Scientist: The target is an N-acetyltransferase domain-containing protein from Peptoniphilus: MRGFFIGYKDTKQKRKEKLMNIQNDGKQFYVGDASDPKAFLAYEYVDEHTVRAYHTVTKKEMQGQGMAWKLYAAFMDFVKKENLKVRPDCSYVKKKMEASEEDRPYLAE

The starting nanobody, numbered sequentially along its chain, is: QVQLQESGGGLVQAGGSLRLSCAASGNSISSYPMGWYRQAPGKEREFVAAIFRGGSAGYADSVKGRFTISRDNAKNTVYLQMNSLKPEDTAVYYCASLGGSYWGQGTQVTVSS

In silico complex, binder last:
């Protein structure tokens, strides 16, 4: 029963990978191919301690799945783990951060 | 003040491997997200790979699956393992902090067909 993994040994790893299907290539959080993502949140470092979030896009085939929120959540988890501040140059991220008591302290001055 | 020095570049045949090192001196780089960039002649510098403070990594599409970034905070060093090299990987490779404050001098990688 141990040839190719069509089996339960890989199920726990695949569940972790499903949670991590949002990827970060250093310039965006995205799903699909980095060169043509199905949905993304673009960011960049403006200094060693601050990033700007400047675009969020969800293609039509990904709409209705809460994808913008999932990308935002992944981005904010990264921000908190990396101890960064955010300049929200994207209206979606700005609104989400300003409305969140937990996230608002991460807004850049 | 942090100073970065790359090493490990050289000439290699297509399909081969190289391991680049980026040694930091002056101060610890453990609190900085670090990356590798490359610049081919006549082209703009492009992102290759990043390693974040928390240990996760990100890669440009062109190198994903072939290159691995890592760091050893005890040695104050960042590495780039480059496998399955192609002629289009030929460039000067730079180590840098992602915020742009610190850059190395670069090391030449040349991949012959």

How does it sit?

Colleague: The structures and binding effects here are all computed, not measured. The binder's CDR2 lays Phe52 against target Asn24, Gly26 and Phe78, while its Arg53 and Gly54 hydrogen-bond to Glu82 on a target helix. CDR1 and CDR3 meet target Tyr45 and Glu48, and framework Phe47 rests on target Asp25.

Scientist: Is the first mutation, F52T, likely to harm binding?

Colleague: Yes, severely; no reliable pose is predicted. Threonine is probably too small to replace the ring that spans target Asn24, Gly26 and Phe78.

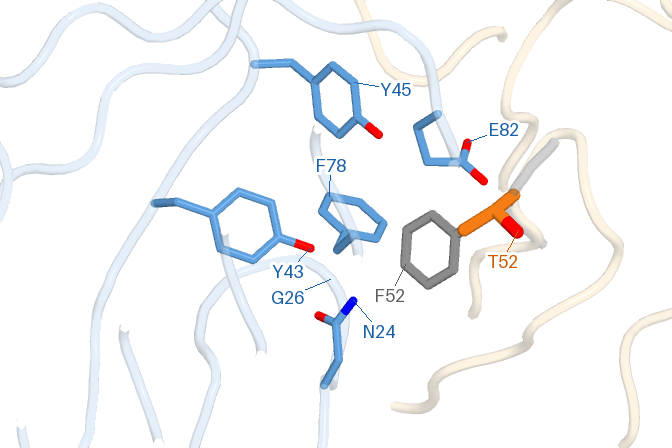
F52T overlaid on the earlier pose near target Asn24, Gly26 and Phe78, with the old side chain gray, the new orange and target residues blue. Throughout, dashed lines are the polar contacts of just the one model drawn; the description keeps to bonds found in a majority of the models.

Scientist: Would R53H/S101H be expected to raise or lower binding?

Colleague: Lower it sharply, with no dependable placement. Binder Arg53 hydrogen-bonds to target Glu82, and binder Ser101 to Glu48. Histidines may fit neither site, but the two effects can't be separated.

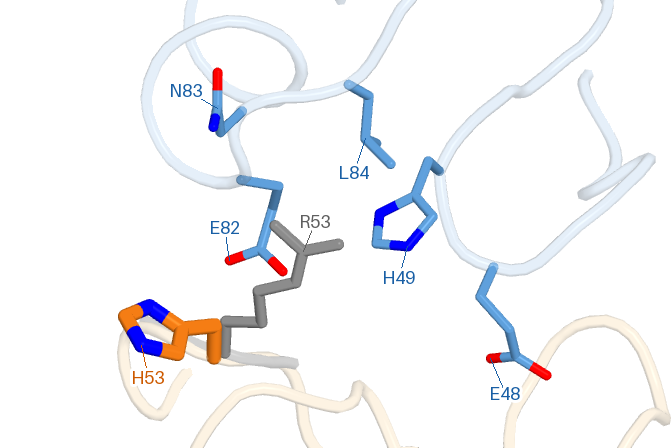
R53H overlaid on the earlier pose near target Glu48 and Glu82.

Scientist: Which binds more tightly, G99N or the starting design?

Colleague: The starting design, by a wide predicted margin. Binder Gly99 hydrogen-bonds to target Glu48 through its backbone. The variant has no convincing pose, so perhaps a polar side chain fits poorly here.

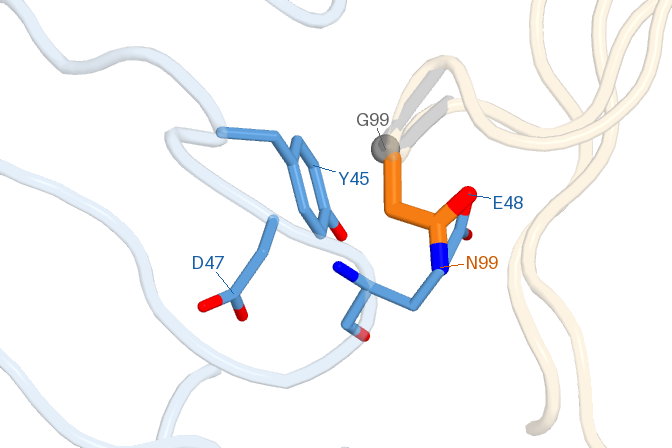
G99N overlaid on the earlier pose near target Tyr45, Asp47 and Glu48.

Scientist: If Y59S were built, would it beat the starting design?

Colleague: Most likely, yes, so it becomes the incumbent, our best so far. Tyrosine and serine at this CDR2 position both only graze target Asp25, and binder Asp61 now sits near the like-charged target Asp33. The contacts don't explain the gain.

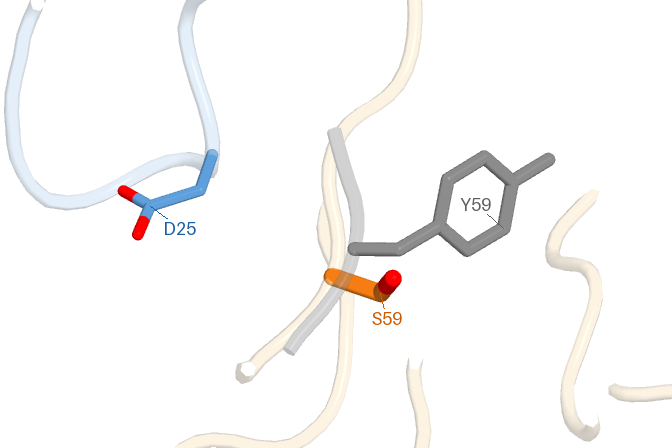
Y59S beside target Asp25.

Scientist: Is G99D likely to be harmful?

Colleague: Yes, very, and its predicted placement is uncertain. Replacing Gly99 with aspartate would put a negative charge near target Asp47 and Glu48. Repulsion is plausible, though neutral asparagine's poor showing suggests more than charge is involved.

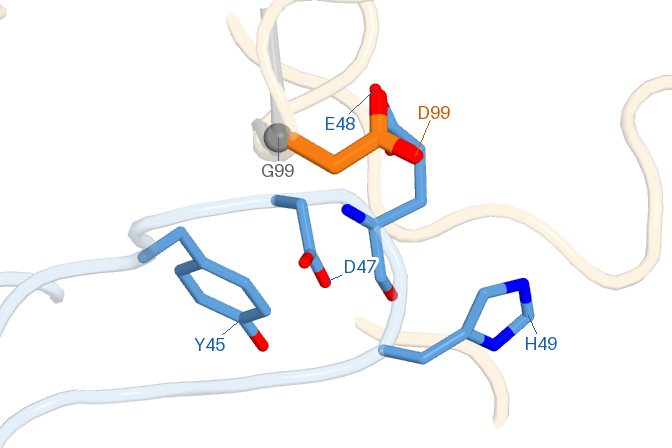
G99D overlaid on the earlier pose near target Asp47 and Glu48.

Scientist: Should G58S raise or lower binding relative to the incumbent?

Colleague: Lower it greatly, the prediction says. In CDR2, glycine only brushes target Asn24 and Asp25, whereas serine hydrogen-bonds to Asn24's backbone. But the pose shifts: binder Phe47 leaves target Gly26 and Lys27, and binder Asp61 leaves Ala34. The new bond may not repay that rearrangement.

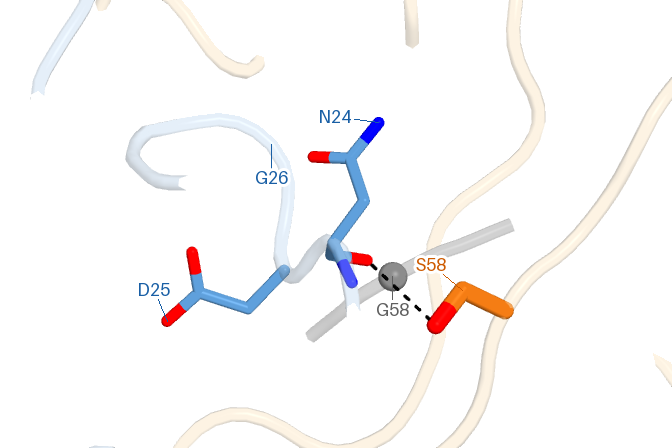
G58S beside target Asn24, Asp25 and Gly26.

Scientist: Compare L98Y/G99V with the incumbent. Which binds more tightly?

Colleague: The variant is predicted to, and both mutations carry forward. Binder Leu98 lies against target Tyr45; tyrosine keeps that contact, reaches Gly26 and Lys27, and hydrogen-bonds to Asp25's backbone. Binder Val99 trades glycine's backbone bond for packing against target Tyr45, Asp47 and Glu48.

The pose shifts, again taking binder Phe47 off Gly26 and Lys27, and separating binder Asp61 from target Asp33. Broader CDR3 packing probably helps, but neither mutation can take sole credit.

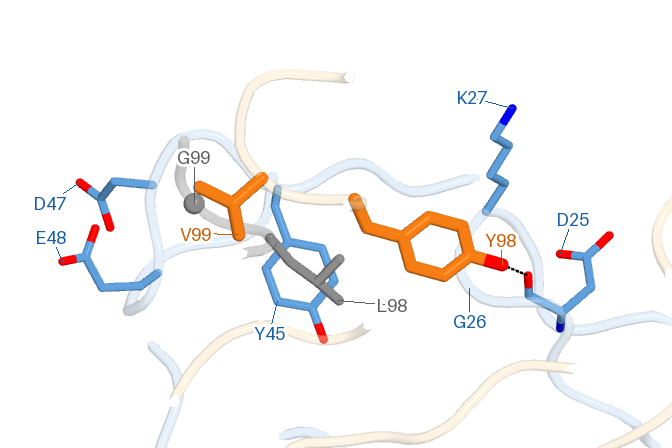
L98Y/G99V among target Asp25, Gly26, Lys27, Tyr45, Asp47 and Glu48.

Scientist: Would Y32F beat this new incumbent?

Colleague: Probably not; it should fall far short. Either ring in CDR1 rests against target Glu48, though binder Lys64 loses its hydrogen bond to target Gln23. The hydroxyl seems to matter, but the local contacts don't show why.

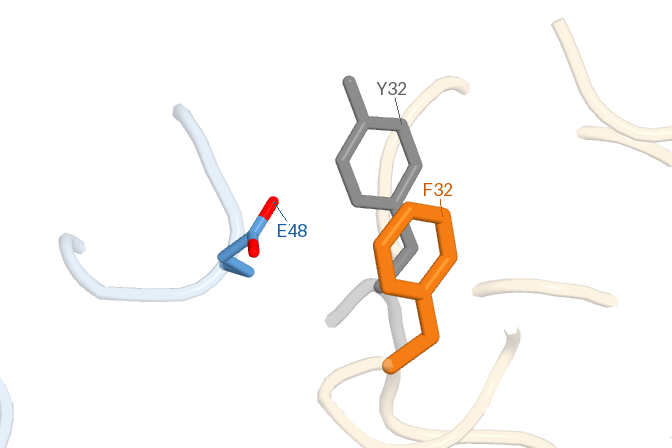
Y32F beside target Glu48.

Scientist: Is F52M likely to hurt binding?

Colleague: Yes, likely harmful. Methionine still touches target Phe78 but gives up Asn24 and Gly26, and binder Arg53 loses its bond to target Asn83's backbone. A flexible hydrophobic chain apparently covers less of this patch than a flat ring.

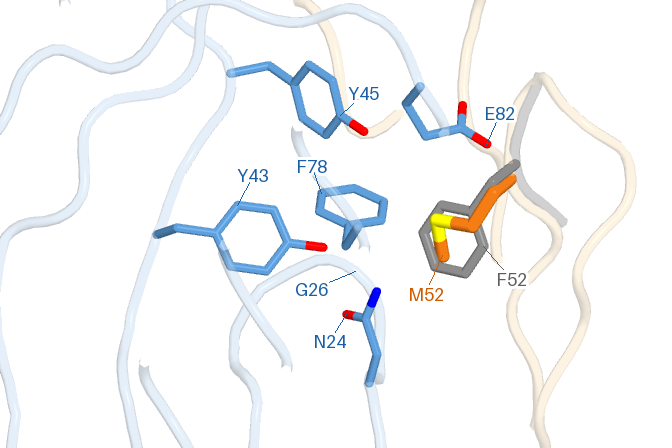
F52M near target Asn24, Gly26 and Phe78.

Scientist: Would you expect R53F/Y98L to raise or lower binding?

Colleague: Lower it, most likely by a lot. Binder Arg53's bonds to the backbones of target Glu48, Glu82 and Asn83 vanish, as does Tyr98's bond to Asp25. The binder adopts a different pose, with Phe53 against target Asp77 and Lys81, and Leu98 against Ile22 and Lys70. Losing both hydrogen-bonding side chains may unmoor it.

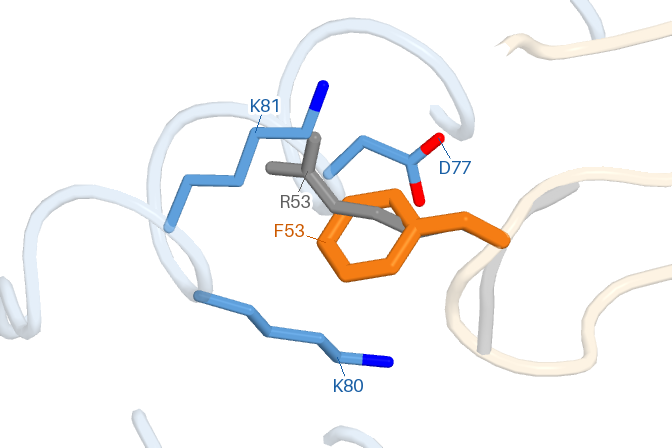
R53F near target Asp77 and Lys81, with the old binder overlaid on the new pose.

Scientist: Take G58S again, now alongside L98Y/G99V. Does it or the incumbent bind more tightly?

Colleague: The G58S variant, by prediction, and it becomes the incumbent. Binder Gly58 has no consistent contact here. Serine again bonds to target Asn24's backbone, and framework Tyr37 gains a bond to target Asp25's backbone. The altered CDR3 may already position the binder to accommodate serine, so a mutation's value depends on its background.

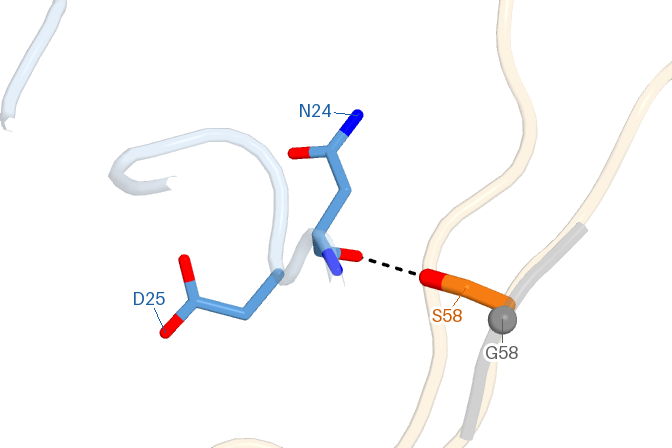
G58S beside target Asn24 and Asp25.

Scientist: If built, would G54R/V99K beat the incumbent?

Colleague: Probably not; it should trail badly. Binder Arg54 keeps glycine's backbone bond to target Glu82 and adds packing, but Lys99 makes no lasting contact where valine touched Tyr45, Asp47 and Glu48. Although CDR1 gains contacts there, binder Arg53 loses target His49 and Asn83, and Lys64 loses Gln23. Either mutation could be responsible, and nearby acidic residues are no guarantee that positive charge helps.

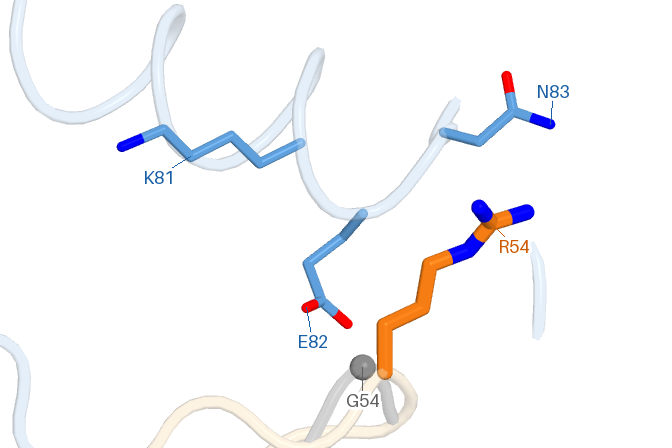
G54R near target Lys81, Glu82 and Asn83.

Scientist: Is Y98Q likely to be harmful?

Colleague: Yes, strongly so in the prediction. Glutamine retains only target Gly26, losing the Asp25 bond and the packing on Lys27 and Tyr45. Neighbouring Val99 also comes off target Asp47 and Glu48, suggesting the ring helps seat CDR3.

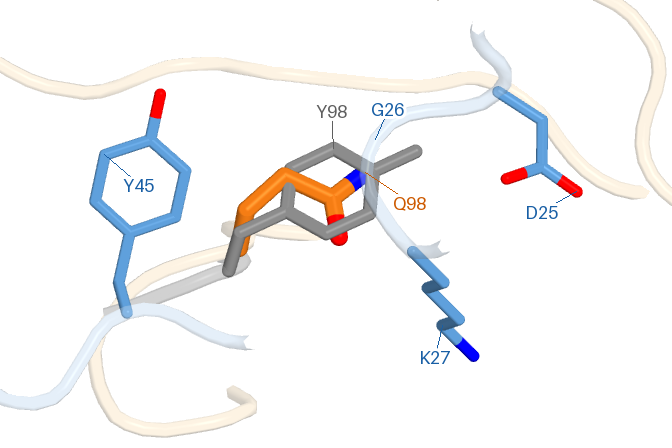
Y98Q near target Asp25, Gly26, Lys27 and Tyr45.

Scientist: Should R53N raise or lower binding?

Colleague: Lower it substantially, most likely. Asparagine keeps only its own backbone's bond to target Glu82. It seems too short to replace arginine's bonds to His49 and the backbones of Glu48, Glu82 and Asn83. Binder Tyr32, Tyr37 and Lys64 lose contacts too.

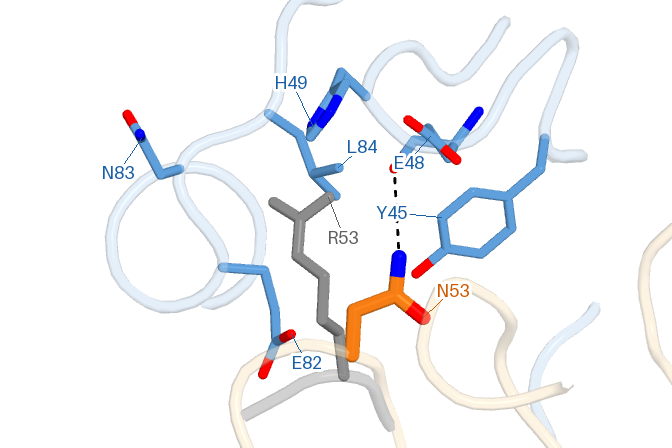
R53N near target Glu48, His49, Glu82 and Asn83.

Scientist: Which binds more tightly, F52A/S58H or the incumbent?

Colleague: The incumbent is predicted far ahead, and the variant finds no trustworthy pose. It removes both the ring over target Phe78 and the hydroxyl bonded to Asn24. That fits the other Phe52 replacements, though histidine may contribute.

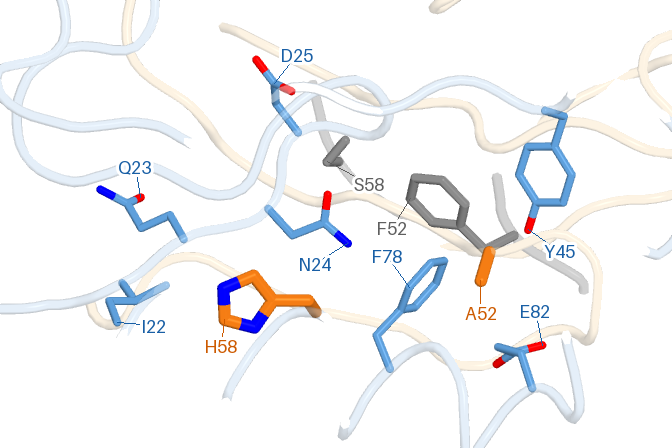
F52A/S58H overlaid on the earlier pose near target Asn24, Asp25 and Phe78.

Scientist: Would Y98N beat the incumbent?

Colleague: Probably not; a large drop is expected. Asparagine touches only target Tyr45, abandoning Asp25, Gly26 and Lys27. Binder Tyr32 gains target Asp47, but Tyr37 loses Asp25 and Arg53 loses His49 and Asn83. Like glutamine, it appears unable to bridge the surfaces tyrosine spans.

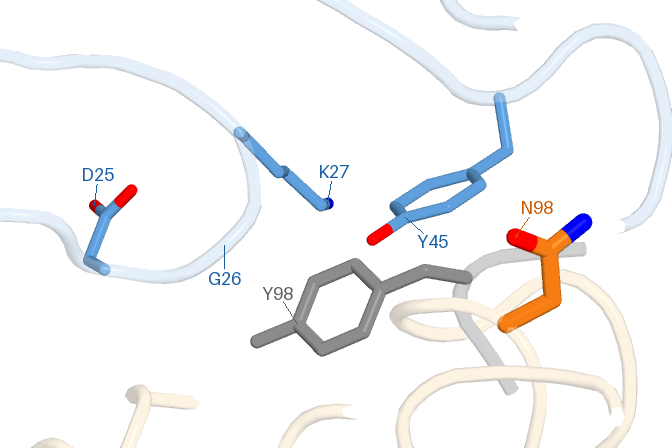
Y98N near target Asp25, Gly26, Lys27 and Tyr45.

Scientist: Which design is best overall?

Colleague: The one carrying G58S/Y59S/L98Y/G99V, with a confidently modelled interface and far better predicted binding than the start: QVQLQESGGGLVQAGGSLRLSCAASGNSISSYPMGWYRQAPGKEREFVAAIFRGGSASSADSVKGRFTISRDNAKNTVYLQMNSLKPEDTAVYYCASYVGSYWGQGTQVTVSS

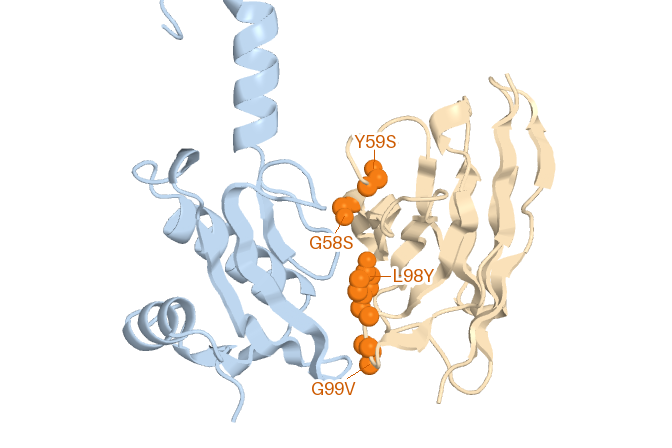
The final complex, with the target pale blue, the binder pale orange and the mutated side chains as orange spheres.

Scientist: So what does this target want from a binder?

Colleague: The predictions favor aromatic rings on either side of a hydrogen-bond network: binder Phe52 across target Asn24, Gly26 and Phe78, and binder Tyr98 linking the Asp25 loop to Tyr45. They favor arginine's long reach at binder position 53, toward target Glu48, His49, Glu82 and Asn83, and tyrosine at 32 against Glu48. Compact, hydrophobic Val99 suits the surface around target Tyr45 in company with Tyr98. Serine is favored at binder position 59, and at 58 only with that altered CDR3.

They argue against replacing the rings at 52 or 98 with smaller or flexible side chains, shortening Arg53, removing Tyr32's hydroxyl, or putting asparagine or aspartate at 99. Although the site is rich in acidic residues, the favored design relies mostly on close packing and hydrogen bonds to the target's backbone.